Changing an antibody interface against a DUF433 protein

An arginine in a loop, acidic side chains nearby and a stretch of tyrosine and proline pose a mixed chemical problem: a binder must accommodate charges of both signs while covering nonpolar rings. This site belongs to a DUF433 domain-containing protein from the Bacteroidota/Chlorobiota group, and the binder was an antibody Fv. Every structure and binding outcome here was computed, not measured in an experiment.

Target sequence: MTARQSIQIDPEVLGGTPVFSGTRVAIQTLFDYLETSSLNDFLEGYPSVSREQAETVIELASKLLNTFSTEYEGVA

Starting Fv: VH: QVQLQQSGAELMNPGASVKISCKSTGYTFTTYFIEWVKQRPGHGLEWMGEIFPGNGKVNHNEKFKGKAIFTADASSNTAYMELSSLTSEDSAVYYCARDNYISGEGMAYWGQGTLVTVSA VL: DVLMTQTPLSLPVSLGDQASISCRSSQTPPPFQPEIRLEWYLQKPGQSPKLLIYKVSNRFSGVPDRVSGSGSGTDFTLKISRVEAEDLGVYYCFQILDTSLTFGGGTKLEIK

This is the structural model for those sequences.
């Protein structure tokens, strides 16, 4: 599952907040849960989001952070 | 202007199936949920389920799983609900409505309703 | 299964009265929702429902300021400060909790 299949970003959705594709659930809600709870707790609270969608978003965030950090270090 | 236009009234025999259409104009069909709502004579509104036409994802009220099937055709901007194995309990007005989840304004636009009558 | 309990079922009034309609959800929303999706609809005989209030307290375009919504958690209220003839009909609350979308049972606002 690709990032485009998992995420919908629309400037007008929740004031421009990205959501999981085909759901009303903001991407930020997943990360708010992960601060104090588990992925399983998030998926129980928001059944419209599939495990695959959530895991894809987590993986994407990890890859972007790694890519961003590497490019930042390389410039320095 | 946003409009939802439903197909006409249906008189059906018990055990038959019926397919109701909901044609949308005036907005991007694939970016909003279409809700389906049942209202029996003298009763309140009952949410049946929804479809997101952009990817075809369906969510049901559990009560209507196995009774109603929701589909959408993006090329014609039309959502469909098919009711199967009709009984007198299915005699109702059925509405489609668009949920504006983007702004959070809800169902500002409704179809005119489709009366389904299942003969005794 | 989420239940929306709406009271009263019938609310007879005189024109000019204040009306108050209650809606209670059987389920607490999950945490970290950016907004509460609770709406109020009015249905007049022979017509499709009309949106009045969205996100608990926001009036939809064209809805007079005598109609207001409030509430939090599981308890929500619609108030009409001075009932007019155009306010008569059946009111429904509606809650969206992810994939659980539920109407209240309805409240008929009618003349005494």
């Amino acid at each position: 599952m690709t990032a485009r299949q998992s995420i919908q970003i629309d400037p007008e959705v929740l004031g421009g907040t990205p959501v999981f594709s085909g759901t009303r659930v903001a991407i930020q809600t997943l990360f708010d849960y992960l601060e104090t709870s588990s992925l399983n707790d998030f998926l129980e609270g928001y059944p419209s989001v599939s495990r695959e969608q959530a895991e894809t978003v987590i993986e994407l965030a990890s890859k972007l952070l790694n890519t961003f950090s590497t490019e930042y270090e390389g410039v320095a | 202007q946003v409009q939802l236009q439903q197909s006409g009234a249906e008189l059906m025999n018990p055990g038959a199936s019926v397919k109701i259409s909901c044609k949308s104009t005036g907005y991007t069909f694939t970016t909003y949920f279409i809700e389906w709502v049942k209202q029996r004579p003298g009763h309140g509104l009952e949410w049946m389920g929804e479809i997101f036409p952009g990817n075809g994802k369906v969510n049901h009220n559990e009560k209507f799983k196995g009774k109603a099937i929701f589909t959408a055709d993006a090329s014609s901007n039309t959502a469909y609900m098919e009711l199967s194995s009709l009984t007198s309990e299915d005699s109702a007005v059925y509405y489609c409505a668009r949920d504006n989840y983007i702004s959070g304004e809800g169902m500002a636009y409704w179809g005119q309703g489709t009366l389904v009558t299942v003969s005794a | 299964d989420v239940l929306m309990t709406q009271t009263p079922l019938s609310l007879p009034v005189s024109l000019g009265d204040q009306a108050s309609i209650s809606c209670r959800s059987s389920q607490t929303p999950p945490p970290f929702q950016p907004e509460i999706r609770l709406e109020w609809y009015l249905q007049k005989p022979g017509q499709s429902p009309k949106l009045l209030i969205y996100k608990v307290s926001n009036r939809f375009s064209g809805v007079p300021d005598r109609v207001s919504g409030s509430g939090s958690g599981t308890d929500f209220t619609l108030k009409i400060s001075r009932v007019e003839a155009e306010d008569l009909g059946v009111y429904y609350c509606f809650q969206i909790l992810d994939t659980s979308l539920t109407f209240g049972g309805g409240t008929k606002l009618e003349i005494k």

HC and LC denote the antibody's heavy and light chains, each numbered sequentially. In the starting model, HC Glu35, Glu50 and Asp99 formed salt bridges with target Arg24, while LC loops reached target Tyr33 and the segment from Tyr46 to Ser48. Each mutant was built from and computationally compared with the current lead, initially this design.

The first mutant, HC E35D/LC F32W, ranked far worse. HC Glu35 in CDR-H1 had paired with target Arg24, and LC Phe32 in CDR-L1 had rested against target Asp32 and Tyr33. No reliable complex emerged. The shorter acid may have fallen out of reach, or the indole may have been too bulky.

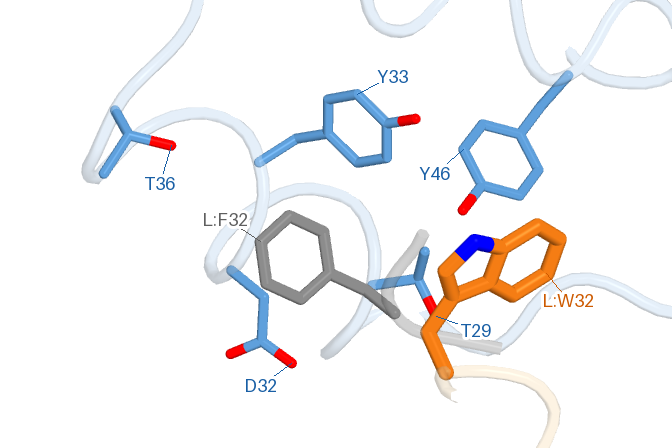
LC F32W is shown near target Asp32 and Tyr33, with the old side chain gray, the new one orange and target residues blue. Each close-up shows one of several predicted models, with close polar atoms joined by dashes; the text goes by what most predictions agree on, which may be fewer bonds.

HC F52S/LC D98M was strongly disfavored by the calculation. HC Phe52 in CDR-H2 had covered target Gly22, while LC Asp98 in CDR-L3 had hydrogen-bonded to the side chain and backbone of target Ser48. The mutant's placement was uncertain, and losing either the ring or the carboxylate could have been responsible.

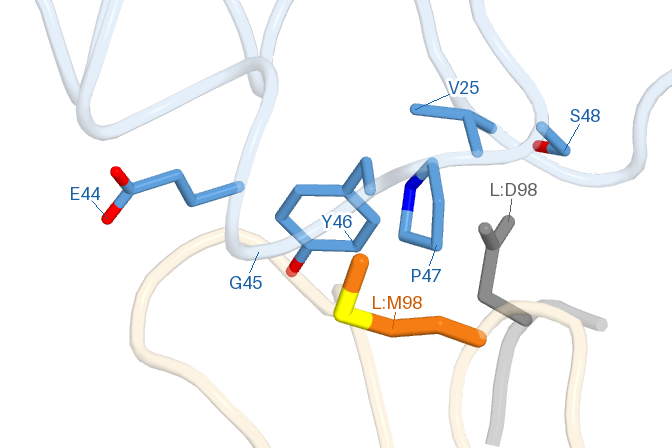
LC D98M is overlaid on the earlier design's pose beside target Tyr46, Pro47 and Ser48.

With HC F33Y/LC P34D, the ranking fell sharply. HC Phe33 in CDR-H1 had lain along target Gly22, Thr23 and Arg24, and LC Pro34 in CDR-L1 had grazed target Thr29. Without a dependable model, a poorly accommodated hydroxyl and a loosened loop both remained possible causes.

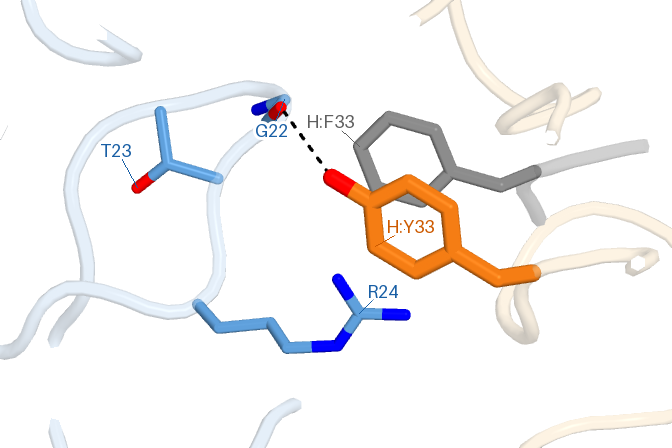
HC F33Y is shown with target Gly22, Thr23 and Arg24.

LC F32I ranked better and became the current lead. Isoleucine kept the contacts with target Asp32 and Tyr33, while its backbone hydrogen-bonded to target Tyr33 and Tyr46 instead of Thr29. Neighboring LC Pro31 and Gln33 lost contacts, and HC Tyr32 gained a hydrogen bond to target Glu12. The smaller, branched side chain may have let the loop settle more comfortably.

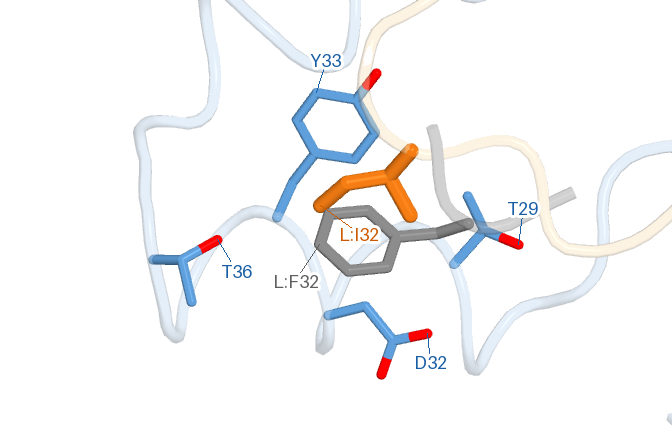
LC F32I appears beside target Thr29, Asp32, Tyr33 and Thr36.

HC I102F, in CDR-H3, ranked far worse. Isoleucine had touched target Asp10 and Val13, but the phenylalanine mutant could not be placed with confidence. Those contacts did not explain so large a loss.

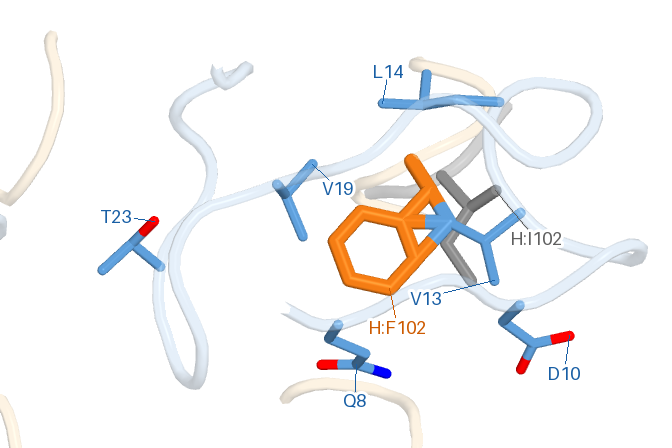
HC I102F is drawn with target residues including Asp10, Val13 and Val19.

The calculation heavily disfavored HC F52N. The phenyl ring had rested on target Gln8 and Gly22, and no trustworthy arrangement was found with asparagine. Glycine leaves its backbone accessible to a flat ring, which a small polar amide probably replaced poorly.

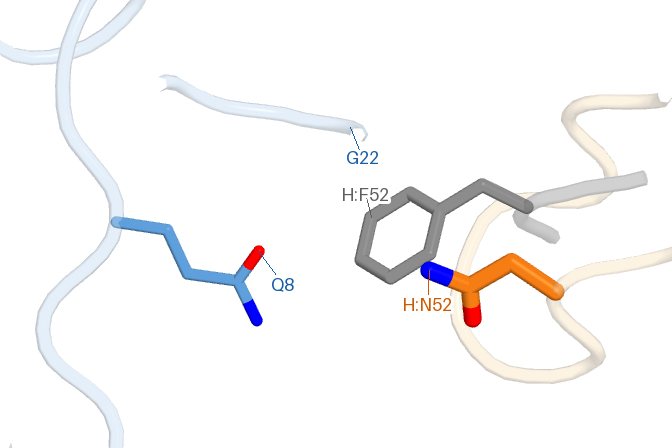
HC F52N is shown near target Gln8 and Gly22.

HC T31E/Y32N, in CDR-H1, ranked about level and was not kept. HC Glu31 only brushed target Gln8, much as threonine had, and HC Asn32 lost the hydrogen bond to target Glu12. Elsewhere, HC Tyr101 gained contact with target Thr23, and HC Phe52 lost it with target Gln8. The bond to target Glu12 appeared dispensable or compensated in this background.

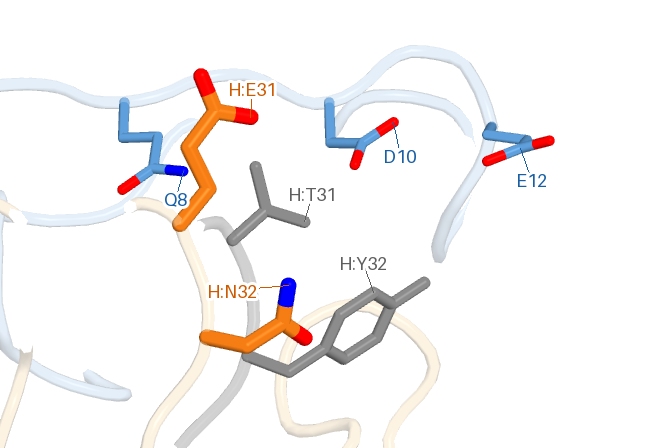
HC T31E/Y32N appears with target Gln8, Asp10 and Glu12.

HC Y101P/LC T99I was favored, and both changes were carried forward. In CDR-H3, proline retained tyrosine's contact with target Arg24. In CDR-L3, isoleucine reached target Pro47 as well as Ser48, which threonine had already touched. HC Ile102 also gained contact with target Val19, although CDR-H2 lost some contacts. A stiffer loop or better nonpolar coverage may have helped, but neither change was tested alone.

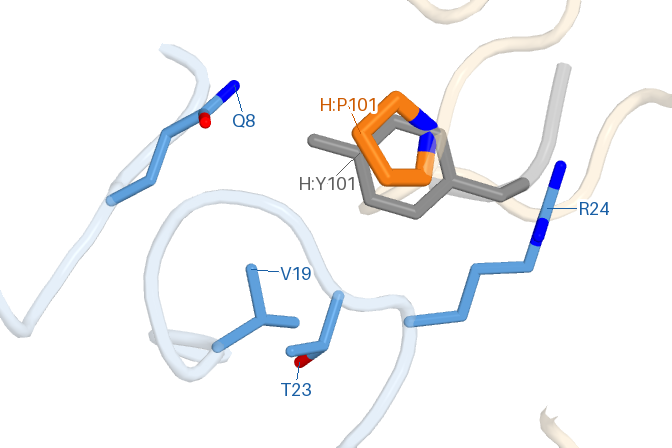
HC Y101P is shown near target Val19, Thr23 and Arg24.

HC F33L/N55G ranked worse. HC Leu33 still met target Arg24 but no longer reached Gly22 or Thr23, and HC Gly55 in CDR-H2 gave up asparagine's faint contact with target Ser21 and Gly22. Thinner coverage of this target loop was a plausible cause.

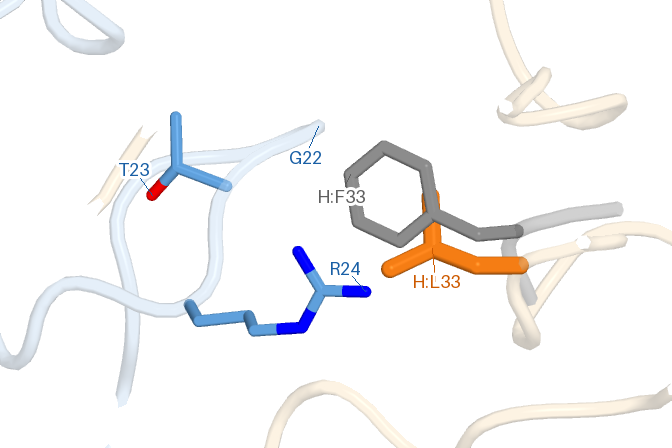
HC F33L is drawn beside target Gly22, Thr23 and Arg24.

HC F52Y/LC I99H was disfavored by the calculation. HC Tyr52 stayed on target Gly22 and added a hydrogen bond to target Gln8. However, LC His99 lost contact with target Ser48, and LC Asp98 lost it with target Pro47. Poorer packing by CDR-L3 may have outweighed the new bond.

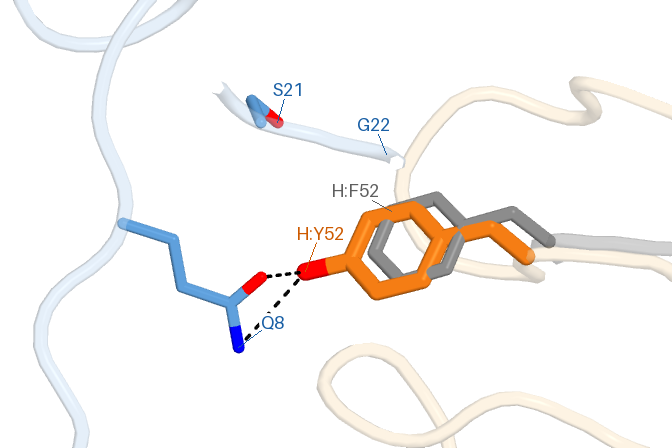
HC F52Y appears with target Gln8, Ser21 and Gly22.

LC I96L/D98F, in CDR-L3, ranked far below the current lead. LC Ile96 had flanked target Arg24, and LC Asp98 had hydrogen-bonded to target Ser48. No convincing complex was predicted. Phenylalanine cannot reproduce a carboxylate's hydrogen bonds, though leucine's different branching could also have mattered.

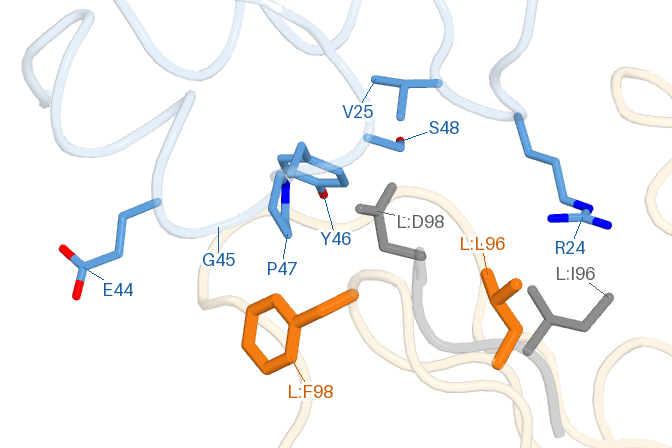
LC I96L/D98F is shown with target Arg24, Tyr46, Pro47 and Ser48.

HC N100Y/LC I99F was strongly disfavored. HC Asn100 in CDR-H3 had hydrogen-bonded to target Asp10, and LC Ile99 had covered target Pro47 and Ser48. Either new ring might have crowded its surroundings, but the model was too uncertain to tell.

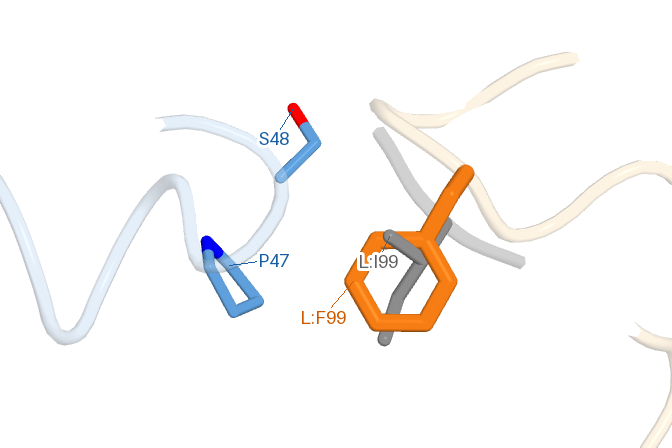
LC I99F is drawn near target Pro47 and Ser48.

For HC F52H/LC P30Y, the ranking was worse. HC His52 kept contact with target Gly22 and hydrogen-bonded to target Gln8. LC Tyr30 in CDR-L1 stayed against target Tyr46 and bonded to the backbone of target Gly45. HC Arg98 even gained a salt bridge with target Glu12. The contacts did not explain the decline, although new polar bonds do not always repay the cost of displacing water.

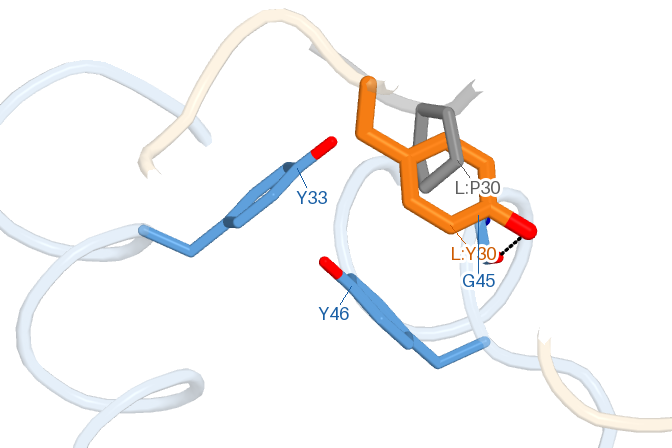
LC P30Y appears beside target Tyr33, Gly45 and Tyr46.

HC T31S/I102Y ranked better and became the current lead. HC Ser31 hydrogen-bonded to target Gln8, as threonine's backbone had, and also touched target Pro11. HC Tyr102 kept isoleucine's contacts with target Gln8, Ile9, Asp10 and Val19, adding Pro11 and a hydrogen bond to Gln8. HC Tyr32 also gained a bond to target Asp10. The hydroxyl of HC Tyr102 might explain the contrast with HC I102F, but the accompanying serine and the previously adopted changes prevented a clean comparison.

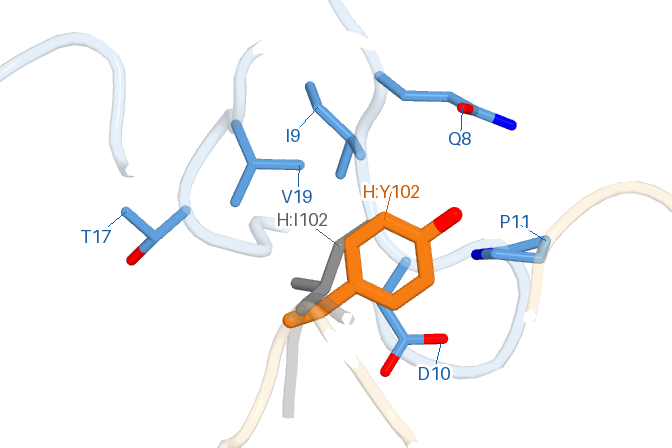
HC I102Y is shown with target Gln8, Ile9, Asp10, Pro11 and Val19.

HC Y32H/Y102W was disfavored by the calculation. HC His32 made no lasting contact, whereas tyrosine had hydrogen-bonded to target Asp10 and Glu12. HC Trp102 preserved the packing but exchanged the bond to target Gln8 for one to the backbone of target Thr17. Disruption of this polar network probably contributed, though the changes were not separated.

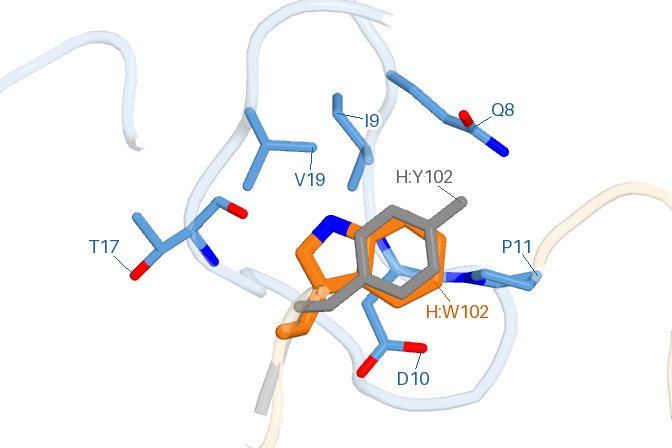
HC Y102W is drawn with target Gln8, Pro11, Thr17 and Val19.

The best design therefore carried HC T31S/Y101P/I102Y and LC F32I/T99I. It ranked far better than the start, with a confidently predicted interface.

Final Fv: VH: QVQLQQSGAELMNPGASVKISCKSTGYTFTSYFIEWVKQRPGHGLEWMGEIFPGNGKVNHNEKFKGKAIFTADASSNTAYMELSSLTSEDSAVYYCARDNPYSGEGMAYWGQGTLVTVSA VL: DVLMTQTPLSLPVSLGDQASISCRSSQTPPPIQPEIRLEWYLQKPGQSPKLLIYKVSNRFSGVPDRVSGSGSGTDFTLKISRVEAEDLGVYYCFQILDISLTFGGGTKLEIK

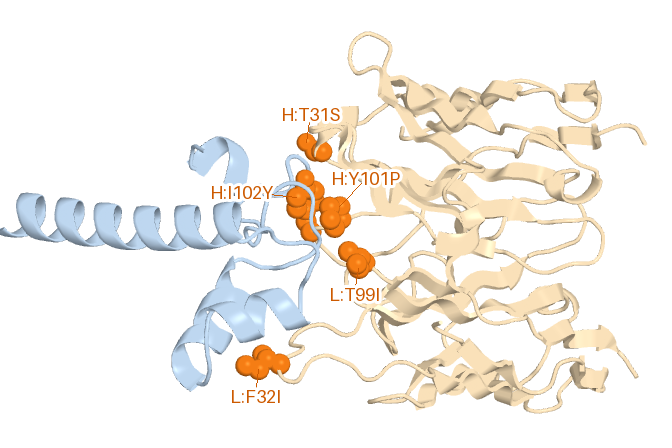
The final complex shows the target in pale blue and the binder in pale orange, with side chains that differ from the start as orange spheres.

The predictions favor a binder that surrounds target Arg24 with acids at HC 35, 50 and 99 and with nonpolar side chains such as HC Phe33, HC Pro101 and LC Ile96. They favor phenylalanine at HC 52 over target Gly22, isoleucine at LC 32 beside target Tyr33, and LC Asp98 with LC Ile99 for hydrogen bonding and packing around target Pro47 and Ser48. Along target Gln8 to Glu12, they prefer the hydroxyl-bearing combination of HC Ser31, Tyr32 and Tyr102.

The clearest choices to avoid are a small polar residue at HC 52 and, in the background tested, phenylalanine at HC 102. Paired changes also argue, less directly, against shortening HC Glu35, replacing HC Phe33, making LC Asp98 nonpolar, or placing tryptophan at LC 32 or an aromatic ring at LC 99. An added hydrogen bond does not by itself ensure better predicted binding.